The target is bacterial rubrerythrin, with the sequence: MSKLGGSKTEGNLKAAFAGESQANRRYLYFAQKADVEGYNDVATVFRSTAEGETGHAHGHLEFLEAVGDPATGLKIGGTSDNLKAAIAGETHEYTDMYPGMARTAREEGFDEIAEWFETLAKAEKSHAGRFQKALDTL

The starting nanobody, numbered sequentially along its chain, was: QVQLVETGGGLVQPGGSLKLSCAASGSTSSIRAMGWYRQAPGKQRELVATMNKYGDIISEDSVKGRFTISRDNAKNTVYLQMNSLKPEDTAVYYCNALSKGKGIEFYWGQGTQVTVSS

The two are predicted to dock like this:
Amino acid sequence: MSKLGGSKTEGNLKAAFAGESQANRRYLYFAQKADVEGYNDVATVFRSTAEGETGHAHGHLEFLEAVGDPATGLKIGGTSDNLKAAIAGETHEYTDMYPGMARTAREEGFDEIAEWFETLAKAEKSHAGRFQKALDTL
Amino acid sequence: QVQLVETGGGLVQPGGSLKLSCAASGSTSSIRAMGWYRQAPGKQRELVATMNKYGDIISEDSVKGRFTISRDNAKNTVYLQMNSLKPEDTAVYYCNALSKGKGIEFYWGQGTQVTVSS
């Protein structure tokens, strides 16, 4: 029996999931610009294509449930497990990732970007709290 | 697996000080952040202060200026210096470690009681 965990296919599923998810957000961002510039038909194309990227991303994630959340490595699938994975991801972001990114940005002279990362750390702490409250009431 | 042992809790009068210590042992090479959470009776556990491996600190506004987090990397130990203690600081204080190897893992100590009583 083939084991997905530890395989190259697992790695490819994670990379594809990240790529499809990124494309989705890029296309939604492009659609906003197209609307502002008056290219509403182009904006529609970007949004409909982004819907396809969502379907692709969810398809990859369905396979990954067998090995764990691509972002955290934690079990996912059921709502309780998904909340725990979300809390873990948000907690890493606000205690480690964004504070570290902000420090690097300041060292490099990008103070406005550092402040952006610090603001996001606060948002992620709020998200972790909201997910924890949801988990506690499940 | 990471094990965390807290020490330093106890009973103190308002305005007093305590220093908590948390030593990590086991598979500590993947630890990315360590810190302190607290839980008062009937309340949710809340962040007090955390420090990532590069020394970046996040702390709650309610403890800023009174509590200082520090570490000794050689001993895999994080400290919480608590000054100007108030009865509202009464809680069980839990050490926490965030580890990131293949995935994210959280480790918790068993907690140490801090009681600030007038």

None of these binders was made or tested, so every structure and every effect on binding is a prediction.

## Design 1: Gly103Val

Gly103Val, in the binder's CDR3, scored above the starting design. Glycine, having no side chain, had only grazed the target's loop at Thr72 and Gly73, whereas valine packed against Gly73 and Leu74. A small hydrophobic group probably covered loop surface that had been left unused. This design became the parent, the best so far and the basis for the next substitution.

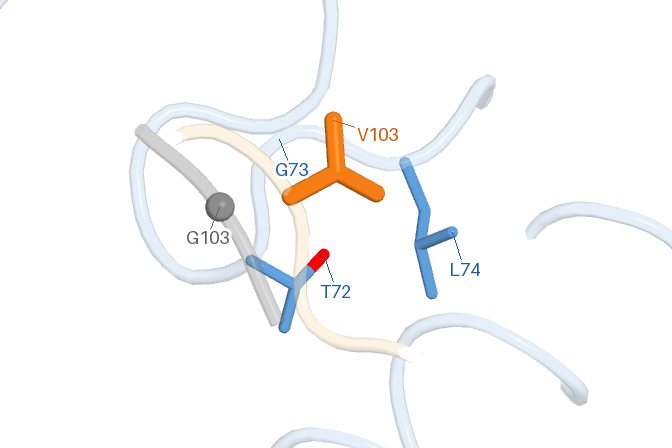
Gly103Val beside target Thr72, Gly73 and Leu74, with the old side chain in gray, the new one in orange and target residues in blue. Throughout, dashed lines are the polar contacts of just the one model drawn; the text counts only contacts that most of the models share.

## Design 2: Arg32Leu + Asn52Met

Arg32Leu in CDR1 and Asn52Met in CDR2 together scored far below the parent, and the complex could not be modelled with confidence. Both original residues had packed against the target's Asp96, with Arg32 forming a salt bridge and Asn52 hydrogen-bonding to its backbone. Hydrophobic replacements are poor partners for an acidic residue, although this design could not apportion the loss between them.

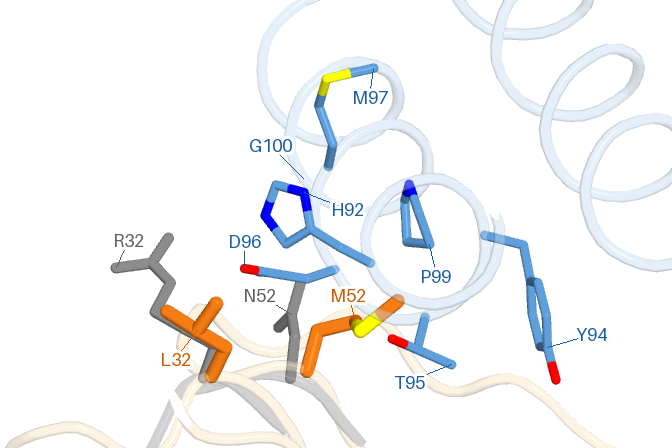
Arg32Leu + Asn52Met laid onto the parent's pose, near target His92, Thr95, Asp96 and Pro99.

## Design 3: Asn52Ile

With Asn52Ile alone, the design scored far below the parent and had no reliable binding pose. Isoleucine's side chain cannot reproduce the amide's hydrogen bond to the backbone of target Asp96, and it branches close to the main chain. Either lost polarity or awkward shape could have mattered. Keeping the binder's Arg32 was not enough to compensate.

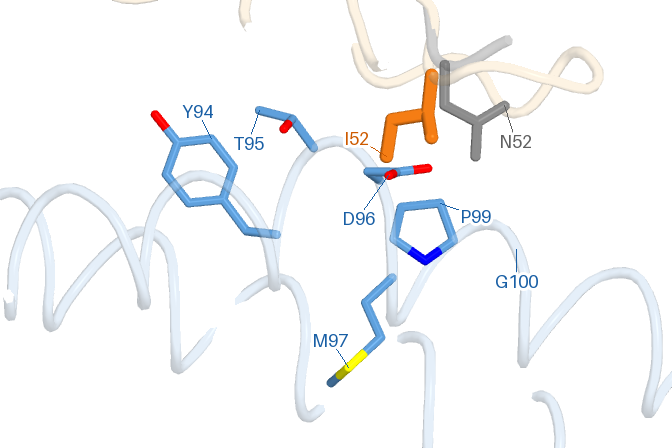
Asn52Ile superimposed on the parent's pose, with target Thr95, Asp96, Pro99 and Gly100.

## Design 4: Ile104Phe

The CDR3 substitution Ile104Phe scored below the parent. Like isoleucine, phenylalanine made a backbone-to-backbone hydrogen bond with target Thr72 and packed against Thr72, Ala88 and His92. However, the binder's Leu98 lost its contact with target Thr91. The larger ring may have disturbed neighboring packing without finding a new partner of its own.

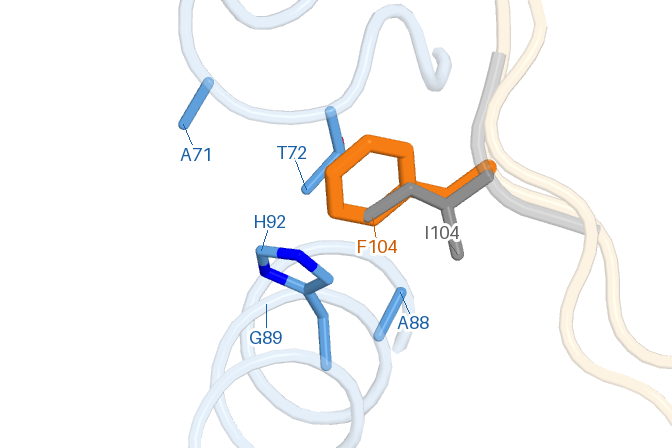
Ile104Phe among target Thr72, Ala88 and His92.

## Design 5: Ile104His

At the same position, Ile104His scored far below the parent. The predicted arrangement was too uncertain for its contacts to be read. Isoleucine had lain between the target's Thr72 loop and the helix bearing Ala88 and His92, where a polar ring would plausibly fit poorly and be costly to strip of water.

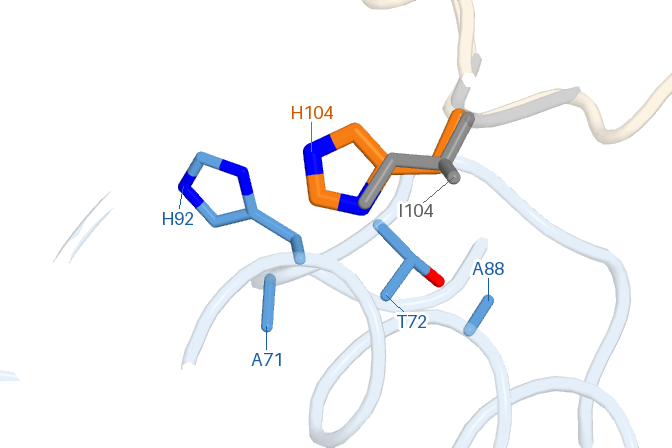
Ile104His with target Ala71, Thr72, Ala88 and His92.

## Design 6: Arg32Tyr + Asp56Ile

Combining Arg32Tyr in CDR1 with Asp56Ile in CDR2 gave a design that scored far below the parent and lacked a dependable pose. Arg32 had formed the salt bridge to target Asp96. Asp56 had formed another to target Arg103, while packing against that residue and Pro99 and hydrogen-bonding to the backbone of Gly100. Removing both charges probably cost the interface its electrostatic match, but neither substitution was tried alone.

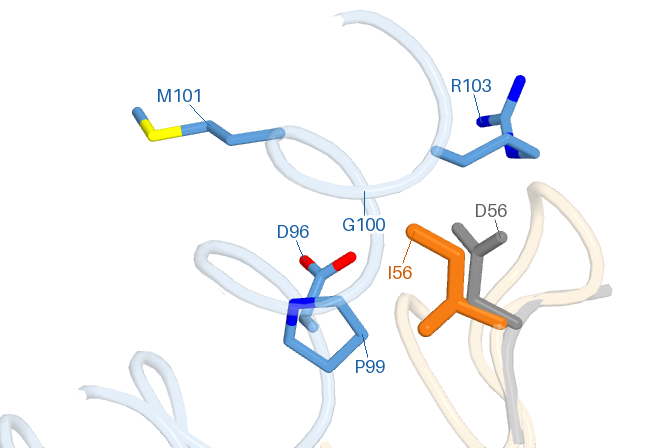
Asp56Ile in the variant laid onto the parent's pose, near target Pro99, Gly100 and Arg103.

## Design 7: Ala33Val + Ile58Val

Ala33Val in CDR1 and Ile58Val in CDR2 jointly scored above the parent. Alanine had hardly reached target Thr95, but valine packed against both Thr95 and Asp96. Position 58 went the other way, trading isoleucine's packing on target Pro99 for light contact with Tyr94, Thr95 and Pro99.

Elsewhere, the binder's Leu47 shifted from target Lys125 to Tyr94, its Tyr37 lost a hydrogen bond to Tyr94, and its Thr50 stopped packing on Thr95. Better filling at position 33 is a tempting explanation, but the gain can only be credited to the pair. Both substitutions were carried forward.

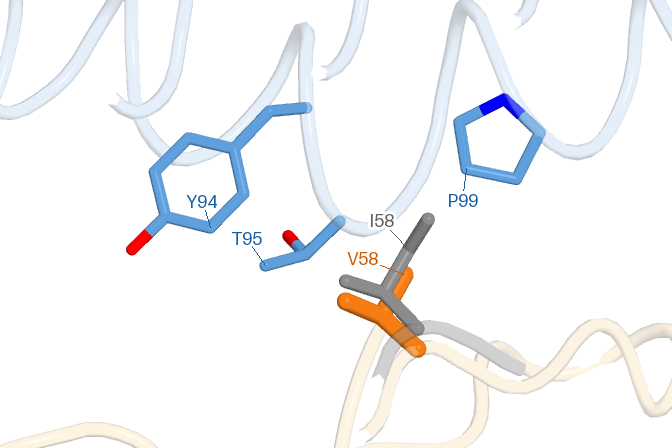
Ile58Val beside target Tyr94, Thr95 and Pro99.

## Design 8: Phe106Leu

Phe106Leu, in CDR3, scored above the parent. Phenylalanine had packed against target Ala88 and Thr91, and leucine kept only Thr91. Meanwhile the binder's Tyr37 regained its hydrogen bond to target Tyr94 and Thr50 returned to Thr95, though Asn52 lost its bond to the backbone of Asp96. The smaller side chain may have let the rest of the binder settle better against the helix. This design became the new parent.

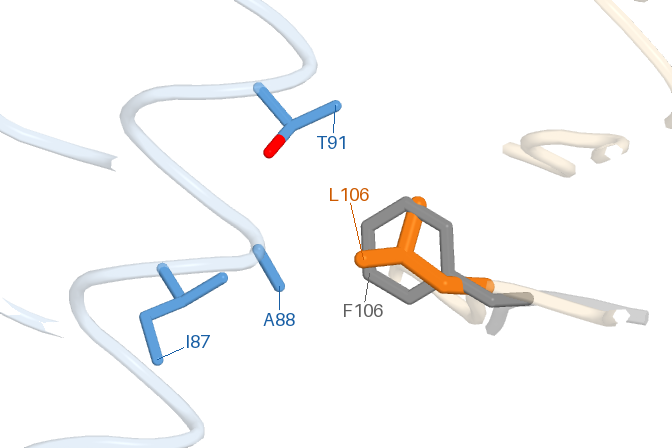
Phe106Leu next to target Ile87, Ala88 and Thr91.

## Design 9: Asn52Thr

Asn52Thr scored below the parent. In that parent, the binder's Asn52 still packed against target Asp96 and now hydrogen-bonded to its side chain. Threonine only brushed Thr95 and Asp96. Together with the isoleucine result, this suggests that the position needed the reach and hydrogen bonding of an amide, which a shorter polar group could not supply.

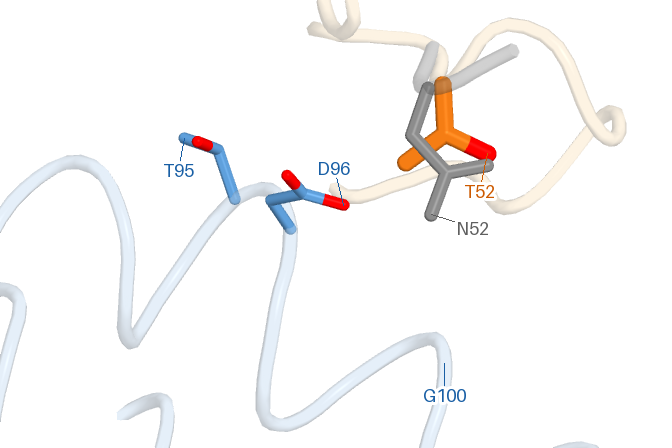
Asn52Thr near target Thr95, Asp96 and Gly100.

## Design 10: Leu98Ile

Swapping one isomer for another in CDR3, Leu98Ile scored below the parent. Leucine had packed against target Thr91 and His92, while isoleucine held only Thr91. The two are equal in size and similarly hydrophobic, so shape was the likely cause. Leucine branches farther from the backbone, which may have let it span both residues.

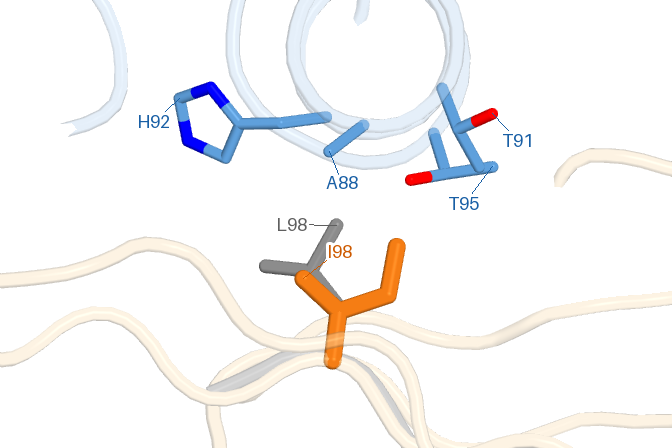
Leu98Ile facing target Ala88, Thr91, His92 and Thr95.

## Design 11: Val103Ile

The design carrying Val103Ile scored about level with the parent. Isoleucine kept the packing on target Gly73 but not on Leu74. Its extra carbon brought no apparent benefit, suggesting that this CDR3 position accepted either branched hydrophobic residue. Valine was retained.

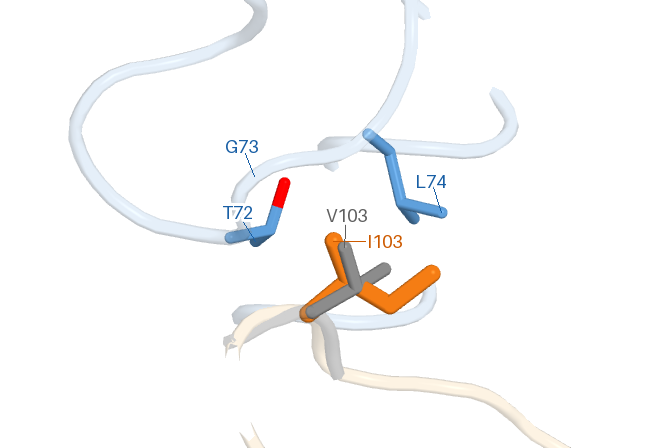
Val103Ile against target Thr72, Gly73 and Leu74.

## Design 12: Thr50Asn

In CDR2, Thr50Asn scored below the parent. Both side chains packed against target Thr95, so the contacts did not explain the drop. One possibility is that the amide was partly buried there without gaining a hydrogen bond to repay the loss of water.

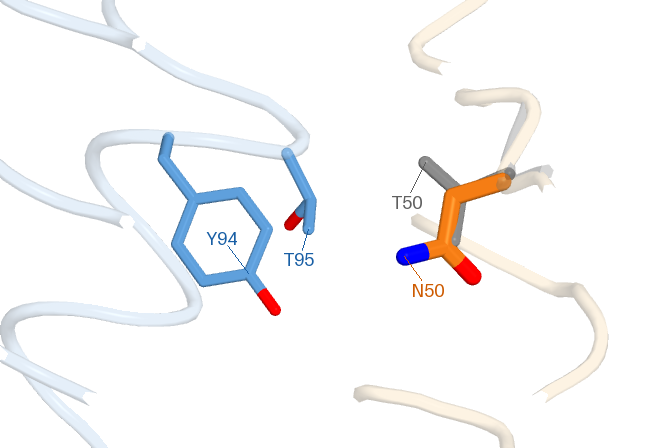
Thr50Asn beside target Tyr94 and Thr95.

## Design 13: Ile104Phe

Ile104Phe, this time in a binder carrying Val33, Val58 and Leu106, scored below the parent. The backbone bond to target Thr72 and the packing on Thr72, Ala88 and His92 all persisted, and the binder's Lys100 gained a hydrogen bond to His92. As in design 4, though, its Leu98 came away from target Thr91. The recurrence strengthened the inference that a ring here disrupted nearby packing.

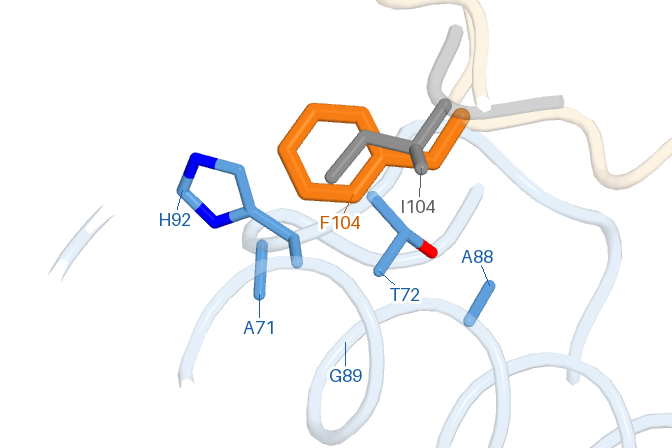
Ile104Phe with target Thr72, Ala88, Gly89 and His92.

## Design 14: Ile104Val + Leu106Val

Shortening two CDR3 side chains, Ile104Val + Leu106Val scored below the parent. Val104 kept the backbone bond to target Thr72 and packed on Thr72 and Ala88, but no longer on His92. Val106 lay against Ala88 instead of Thr91. The pair probably left Thr91 and His92 less well covered, though the share due to each substitution was unknown.

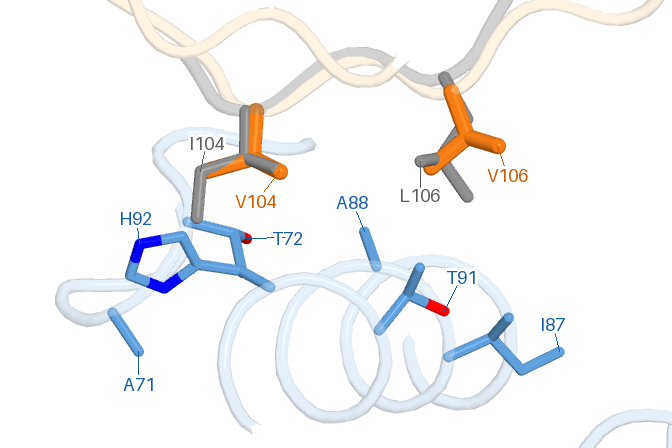
Ile104Val + Leu106Val near target Thr72, Ala88, Thr91 and His92.

## Design 15: Tyr54Pro + Ile104Gly

Tyr54Pro in CDR2, paired with Ile104Gly in CDR3, scored far below the parent. Tyrosine and proline both made only marginal contact with target Arg103. Gly104 preserved the backbone bond to target Thr72 but gave up all of isoleucine's packing. The binder's Leu98 also lost target Thr91, and its Val103 lost Gly73. This points toward an emptied space and a looser CDR3, but proline could also have distorted CDR2.

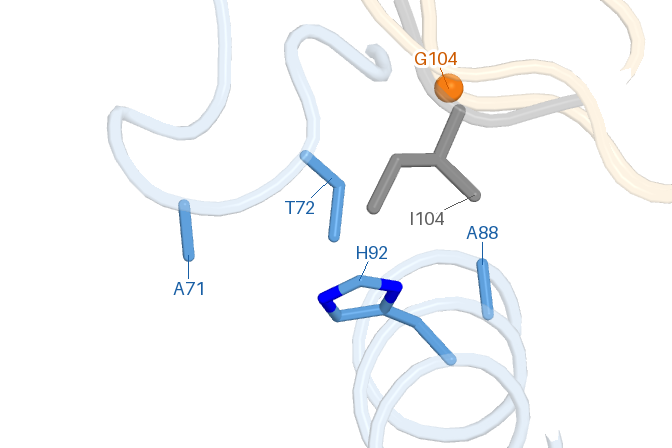
Ile104Gly with target Ala71, Thr72, Ala88 and His92.

## Design 16: Thr50Lys

Thr50Lys scored far below the parent. Lysine still packed against target Thr95, but contacts changed around it. The binder's Asn52 moved its hydrogen bond from target Asp96 to the backbone of Thr95, and Val58 gained packing on Tyr94. The binder's Asp56 stopped packing on target Arg103, as did Leu106 on Thr91. A long, charged side chain with no salt-bridge partner probably could not be housed without shifting the interface.

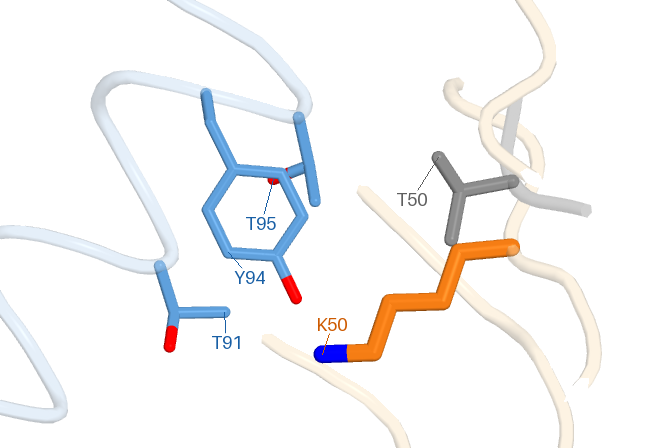
Thr50Lys among target Thr91, Tyr94 and Thr95.

## Design 17: Leu98Gln

With Leu98Gln, the binder scored below the parent. Glutamine made a hydrogen bond to target Thr95 but surrendered leucine's packing on Thr91 and His92. The binder's Ile104 also lost target Ala88, and its Leu106 lost Thr91. Leu98 seemed to support a cluster of hydrophobic side chains, for which a new polar contact was inadequate compensation.

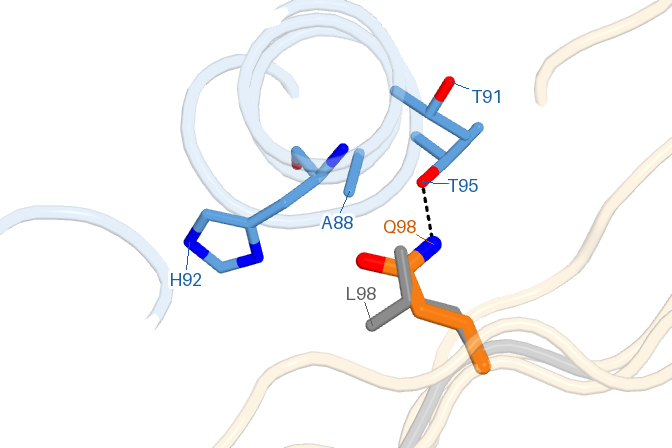
Leu98Gln opposite target Ala88, Thr91, His92 and Thr95.

## Design 18: Thr50Val

Thr50Val scored roughly the same as the parent, with valine packing on target Thr95 just as threonine had. Valine has nearly threonine's shape, with a methyl in place of the hydroxyl. Set beside asparagine and lysine, it suggested that a compact, branched shape mattered here and that the hydroxyl was dispensable. Threonine stayed.

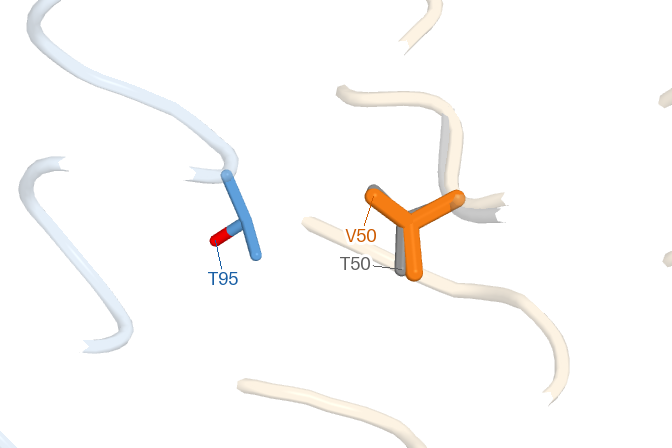
Thr50Val against target Thr95.

## The final design

Design 8 was the best overall. It carried Ala33Val + Ile58Val + Gly103Val + Phe106Leu, scored far above the starting nanobody and had a confidently predicted interface.

Its sequence was: QVQLVETGGGLVQPGGSLKLSCAASGSTSSIRVMGWYRQAPGKQRELVATMNKYGDIVSEDSVKGRFTISRDNAKNTVYLQMNSLKPEDTAVYYCNALSKGKVIELYWGQGTQVTVSS

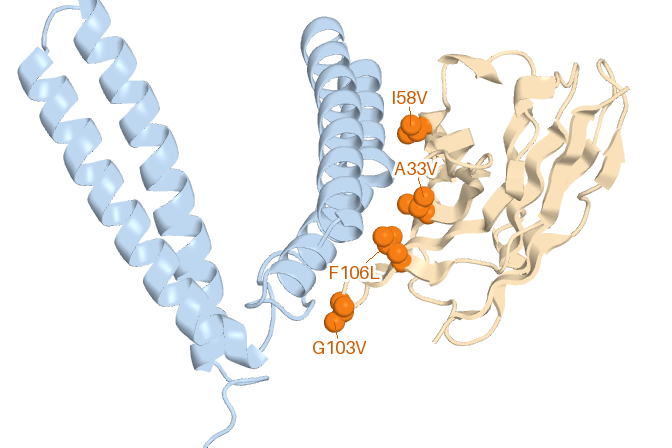
The final complex, with the target in pale blue, the binder in pale orange and side chains that differ from the start as orange spheres.

## What the predictions favored

Against the target's Ala88, Thr91 and His92 and the adjoining loop, the predictions favored aliphatic CDR3 side chains of closely matched shape. These were Leu98 across Thr91 and His92, Ile104 between the helix and Thr72, and Leu106 on Thr91. Valine or isoleucine at binder position 103 covered the loop at Gly73.

Around target Asp96 and Arg103, they favored complementary polar groups. The binder's Asn52 hydrogen-bonded to Asp96, while its Arg32 and Asp56 formed salt bridges to Asp96 and Arg103, respectively, although those charges were only ever removed alongside other substitutions. Small branched residues suited the neighboring surface: threonine or valine at binder position 50 on target Thr95, and the jointly introduced Val33 and Val58 on Thr95 and Pro99. The binder's Tyr37, Leu47, Glu60 and Lys100 also contacted the target, at Tyr94, Lys125 or His92, but were never varied.

The models argued against rings at binder position 104, phenylalanine at 106, asparagine or lysine at 50, and replacing Asn52 or Leu98. They also disfavored the paired changes that shortened CDR3 side chains or removed charges. Overall, predicted binding was best when snug hydrophobic packing was achieved with the polar partners of target Asp96 and Arg103 left in place.